Researcher: The target is a bacterial DUF2087 domain-containing protein, with this sequence: MDDALKPYLDAESRITRWPTRKMKQDRAPLLAYLAAKFALGTFYNEKQVNELLKQWHTFEDWALLRRELIEQGYLQRNANGQAYWRTPGEKAYQDKEF

The starting antibody Fv, numbered sequentially along each chain, is: VH: QVQLVQSGAEVKKPGSSVKVSCKASGYTSKDYIYHWVRQAPGQGLEWIGWIAPAFGVTEYNEKFKGKATITADESTNTAYMELSSLRSEDTAVYYCARGRLFSPLYYWGQGTLVTVSS VL: DIQMTQSPSTLSASVGDRVTITCRSSQSISTSNGANYLEWYQQKPGKAPKLLIYKASTLQSGVPARFSGSGSGTEFTLTISSLQPDDFATYYCFQSYNATFTFGQGTKVEVK

Where does it sit?

Modeller: Every structure and binding effect here is a prediction, not a measurement. Heavy-chain Ile33, Trp50, Ala52, Phe55 and Leu101 surround target Phe43, while heavy-chain Val57, Leu101 and Phe102 rest on target Trp85. The light chain covers the target loop from Pro88 to Glu90.

Researcher: The first step pairs heavy-chain L101G with light-chain Y37I. What happens?

Modeller: Predicted binding is greatly reduced, and no reliable pose emerges. Leu101 in CDR-H3 spans target Phe43 and Trp85, and Tyr37 in CDR-L1 lies against target Pro88. Glycine probably leaves a cavity, although either substitution could be responsible.

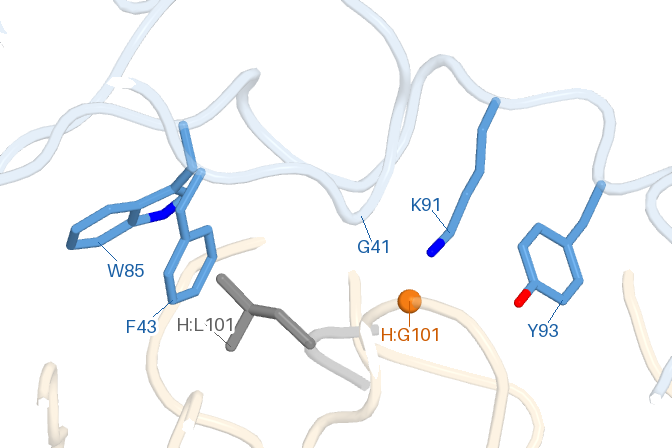
Heavy-chain L101G near target Phe43 and Trp85, with the old side chain gray, the new one orange and target residues blue. In every panel, a dashed line is a polar contact in that particular model; the text goes by what most predictions agree on, which may be fewer bonds.

Researcher: What about heavy-chain W50Y and R100P?

Modeller: The pair is computed to be highly unfavorable, with no dependable pose. Tyrosine offers target Phe43 a smaller ring than Trp50 does. Proline cannot donate the hydrogen bond that Arg100 makes to the backbone of target Gly41, and may distort CDR-H3.

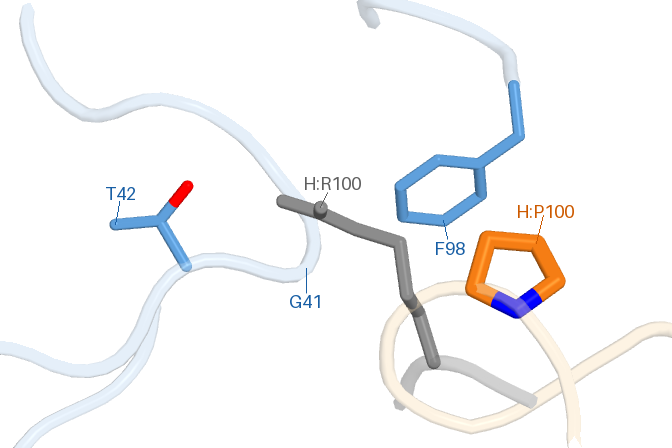
Heavy-chain R100P near target Gly41 and Thr42.

Researcher: And heavy-chain F55M with light-chain Y37K?

Modeller: Computed binding goes down sharply, leaving the placement uncertain. Phe55 in CDR-H2 meets target Phe43 and Ala83. Both substitutions swap a ring for a flexible chain, and lysine brings charge toward target Pro88, so the packing may suffer at either site.

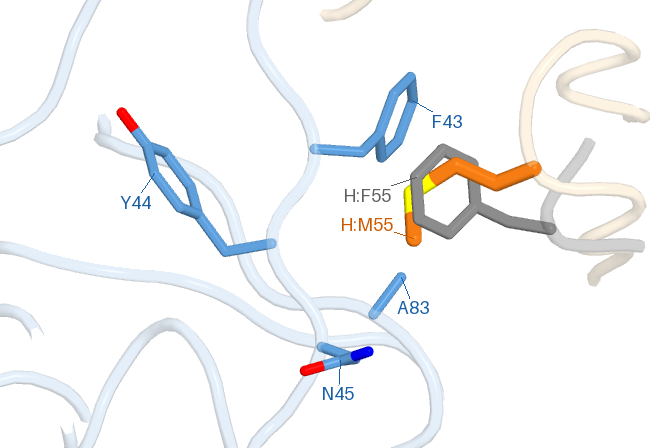
Heavy-chain F55M near target Phe43 and Ala83.

Researcher: How do heavy-chain L101Y and light-chain Y97F fare?

Modeller: The predicted effect is strongly negative, again without a trustworthy pose. Tyrosine may be too bulky for leucine's place against target Phe43 and Trp85. Tyr97 in CDR-L3, which contacts target Pro88 and Gly89, loses only its hydroxyl, but its share is unresolved.

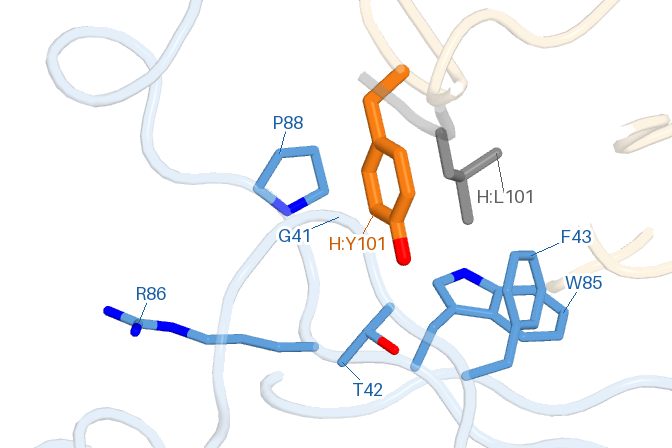
Heavy-chain L101Y near target Phe43 and Trp85.

Researcher: Next come heavy-chain V57A and light-chain N98T.

Modeller: Predicted binding is improved, and this becomes the parent sequence. Val57 presses on target Asn78 and Trp85, whereas alanine just grazes Asn78, Gln82 and Ala83. The pose shifts, bringing heavy-chain Trp50 onto target Trp85 and heavy-chain Phe55 onto target Tyr44 and Asn45. The smaller residue may let CDR-H2 settle closer. Light-chain position 98 has no lasting contact either way, though it could act indirectly.

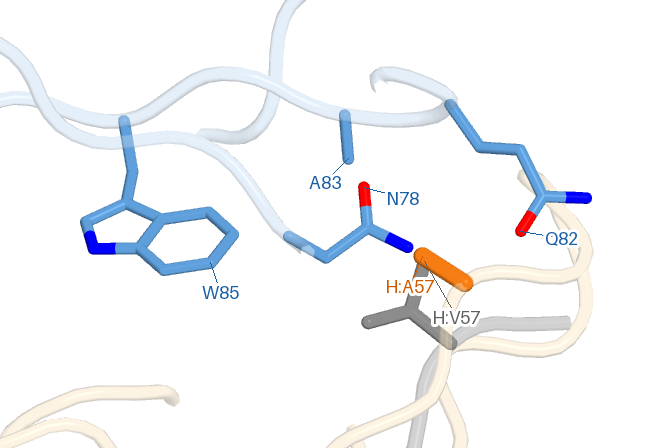
Heavy-chain V57A near target Asn78, Gln82, Ala83 and Trp85.

Researcher: What follows from heavy-chain A57F and light-chain A99G?

Modeller: Predicted affinity is much lower, and the pose is unreliable. A phenyl ring plausibly crowds the space beside target Asn78 and Gln82, while glycine removes the methyl group that Ala99 sets against target Trp85.

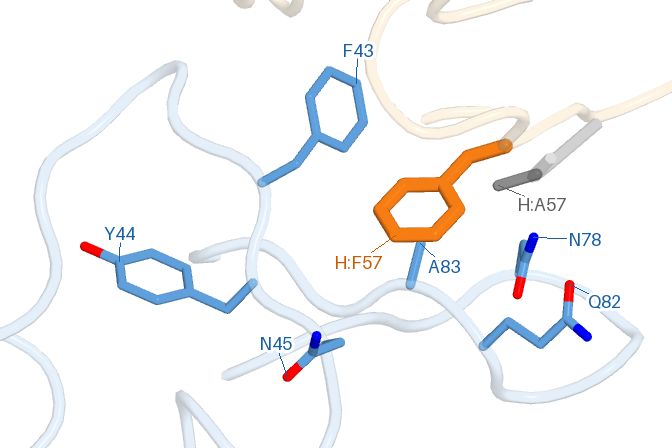
Heavy-chain A57F near target Asn78, Gln82 and Ala83.

Researcher: And heavy-chain D31N with A52N?

Modeller: Computed binding goes up, so both are carried forward. Like aspartate, Asn31 in CDR-H1 touches target Thr42 and hydrogen-bonds to the Phe43 backbone. Asn52 contacts target Phe43, as alanine does. Removing a charge or filling more space might help, but these unchanged contacts do not explain the gain.

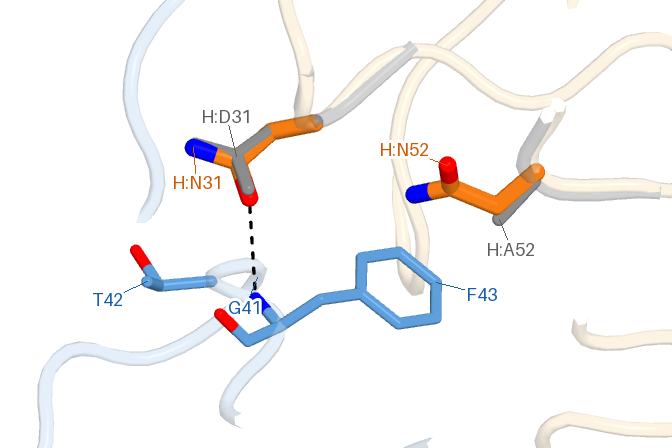
Heavy-chain D31N and A52N near target Thr42 and Phe43.

Researcher: What do heavy-chain Y107I and light-chain Y37N do?

Modeller: They are computed to be unfavorable. Heavy-chain position 107 has no stable target contact before or after. Light-chain Tyr37 covers target Leu40 and Pro88 in the parent sequence, but asparagine reaches neither. Heavy-chain Phe102 also leaves Leu40, and light-chain Thr31 leaves Pro88, suggesting that the tyrosine ring supports this nonpolar patch.

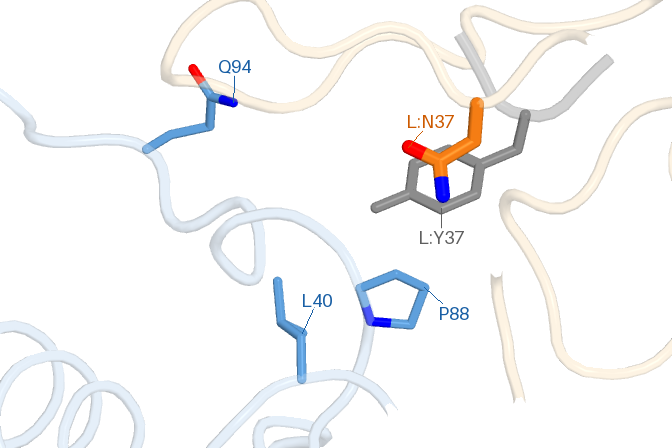
Light-chain Y37N near target Leu40 and Pro88.

Researcher: How about heavy-chain E59V and light-chain Y97I?

Modeller: Predicted affinity is higher, making this the parent sequence. Glu59 only skims target Arg77, Asn78, Ala79 and Trp85, while valine packs against target Phe98, a natural partner for a hydrophobic side chain. Ile97 has less contact with target Pro88 than tyrosine does. Light-chain Ala99 also gains target Phe98, heavy-chain Asn31 packs against target Phe43, and the heavy-chain Gly56 backbone hydrogen-bonds to target Gln82. Neither substitution can claim the gain alone.

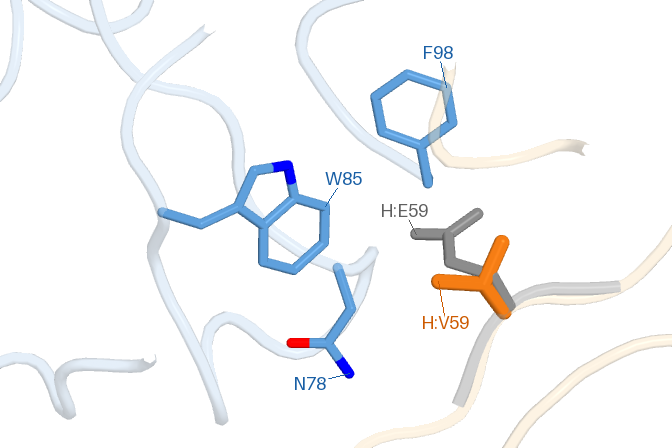
Heavy-chain E59V near target Asn78, Trp85 and Phe98.

Researcher: Then heavy-chain A57D with light-chain I97A?

Modeller: Predicted binding is severely reduced, with no convincing pose. Aspartate may force a charge into the tight spot by target Asn78, Gln82 and Ala83. Alanine at 97 probably gives up the remaining touch on target Pro88.

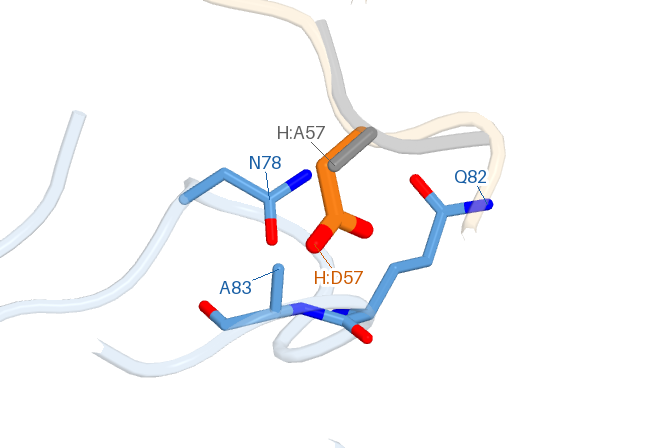
Heavy-chain A57D near target Asn78, Gln82 and Ala83.

Researcher: What about heavy-chain V59S and light-chain A99G?

Modeller: The predicted effect is negative. Both positions lose target Phe98, and position 99 also loses target Trp85. The pose moves, and although heavy-chain Arg100 gains a hydrogen bond to target Thr42, light-chain Thr100 leaves Phe98. The recent heavy-chain Asn31 packing and Gly56 hydrogen bond disappear too. Nonpolar cover of these target rings appears to matter.

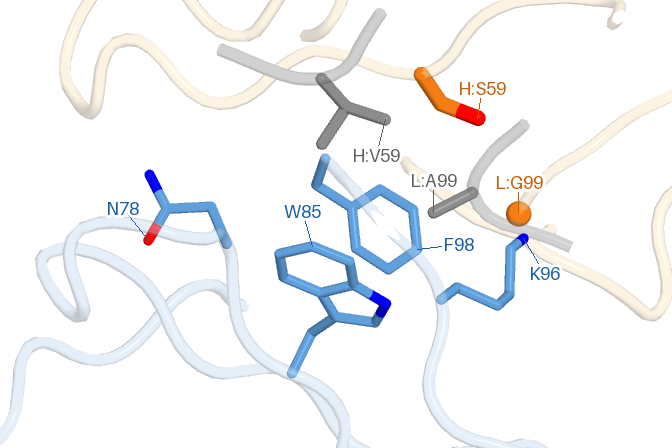
Heavy-chain V59S and light-chain A99G near target Trp85 and Phe98.

Researcher: And heavy-chain G56L with F102K?

Modeller: Computed binding goes down steeply. Leu56 keeps the backbone hydrogen bond to target Gln82. Lys102 retains target Pro88 but loses phenylalanine's contact with Trp85, and heavy-chain Asn31 stops packing on target Phe43. A charged chain is probably a poor replacement for the ring, though leucine could also strain CDR-H2.

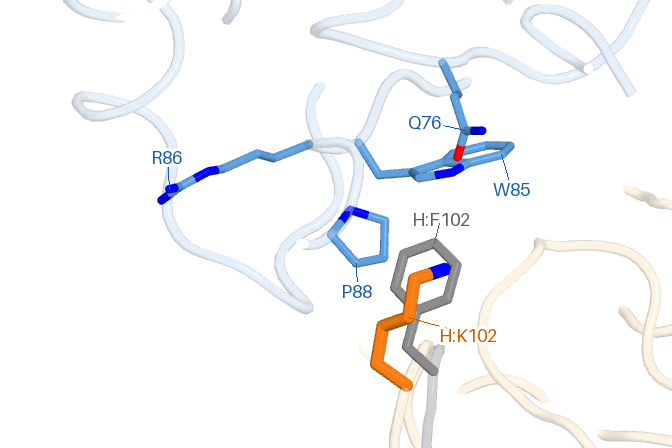
Heavy-chain F102K near target Trp85 and Pro88.

Researcher: What comes of heavy-chain F55Y and A57V?

Modeller: Predicted affinity is lower. Tyr55 keeps phenylalanine's contacts and adds a hydrogen bond to the target Phe43 backbone, Val57 regains target Asn78 and Trp85, and heavy-chain Arg100 bonds to target Thr42. However, the heavy-chain Gly56 hydrogen bond goes, as does packing of heavy-chain Asn31 on target Phe43 and light-chain Ala99 on target Trp85. The added bulk may displace better contacts.

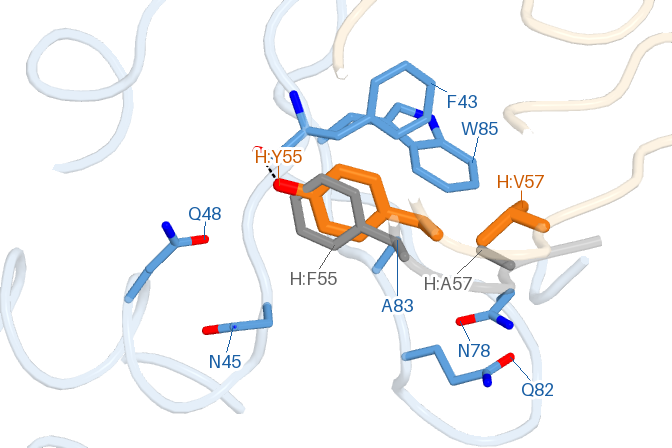
Heavy-chain F55Y and A57V near target Phe43, Asn78 and Trp85.

Researcher: And heavy-chain F55Y with F102I?

Modeller: That is computed to be very unfavorable, and the pose cannot be trusted. Since Tyr55 permits a pose in the previous step, suspicion falls on isoleucine, which may not span target Trp85 and Pro88 as Phe102 does.

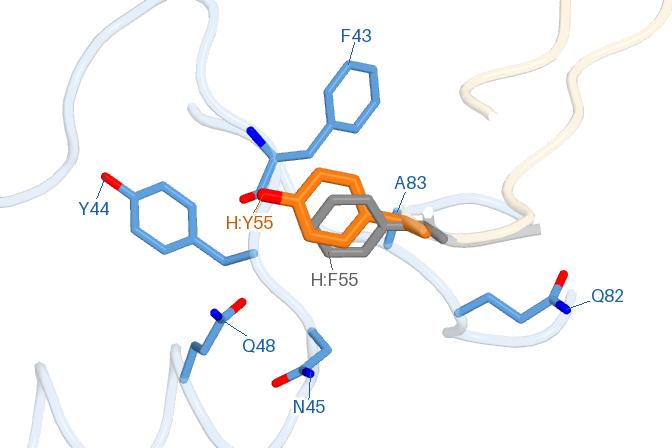
Heavy-chain F55Y near target Phe43, Tyr44, Asn45 and Ala83.

Researcher: What about heavy-chain F55L and light-chain S32R?

Modeller: Predicted binding is essentially unchanged, so the parent sequence stays. Leucine keeps target Phe43, Asn45 and Ala83 but loses Tyr44. Arginine forms a salt bridge with target Glu90, which serine only brushes. The heavy-chain Asn31 packing on Phe43 and the Gly56 hydrogen bond are lost, so gains and losses may cancel.

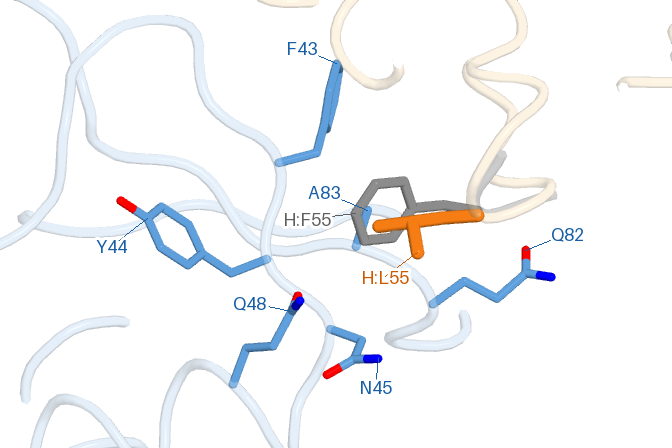
Heavy-chain F55L near target Phe43, Tyr44, Asn45 and Ala83.

Researcher: Which design is best overall?

Modeller: The one carrying heavy-chain D31N, A52N, V57A and E59V with light-chain Y97I and N98T. Its predicted binding is far above the start's, and its modelled interface is confident, although light-chain Asp1 lies near the like-charged target Asp95.

Its sequence is: VH: QVQLVQSGAEVKKPGSSVKVSCKASGYTSKNYIYHWVRQAPGQGLEWIGWINPAFGATVYNEKFKGKATITADESTNTAYMELSSLRSEDTAVYYCARGRLFSPLYYWGQGTLVTVSS VL: DIQMTQSPSTLSASVGDRVTITCRSSQSISTSNGANYLEWYQQKPGKAPKLLIYKASTLQSGVPARFSGSGSGTEFTLTISSLQPDDFATYYCFQSITATFTFGQGTKVEVK

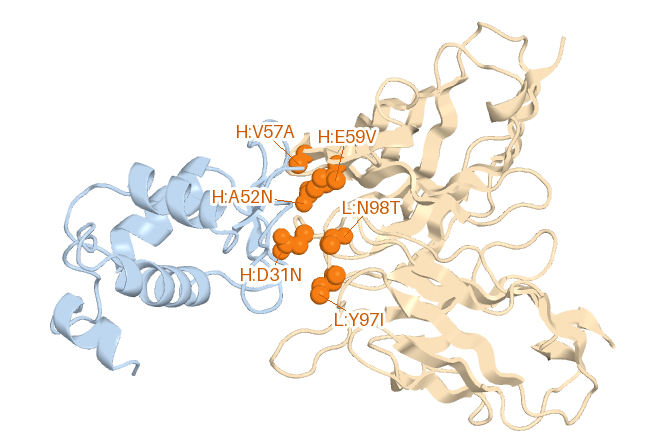
The final complex, with the target pale blue, the binder pale orange and side chains that differ from the start as orange spheres.

Researcher: So what does this target want?

Modeller: The predictions favor close, largely nonpolar cover of target Phe43, Trp85, Pro88 and Phe98. In the heavy chain, that means aromatic Trp50 and Phe102, a medium-sized Leu101, phenylalanine or perhaps leucine at 55, a small residue at 57 and a hydrophobic one at 59. Heavy-chain Asn31, Gly56 and Arg100 supply hydrogen bonds at the edges, with Asn52 beside Phe43. In the light chain, they favor Tyr37 against Pro88 and Ala99 against Trp85 and Phe98.

Because the substitutions come in pairs, single positions remain uncertain. Still, the predictions argue against bulk or charge at heavy-chain 57, stripping side chains from heavy-chain 101 or light-chain 99, and losing the rings at heavy-chain 102 or light-chain 37. They also caution against adding a hydrogen bond or salt bridge at the expense of existing contacts.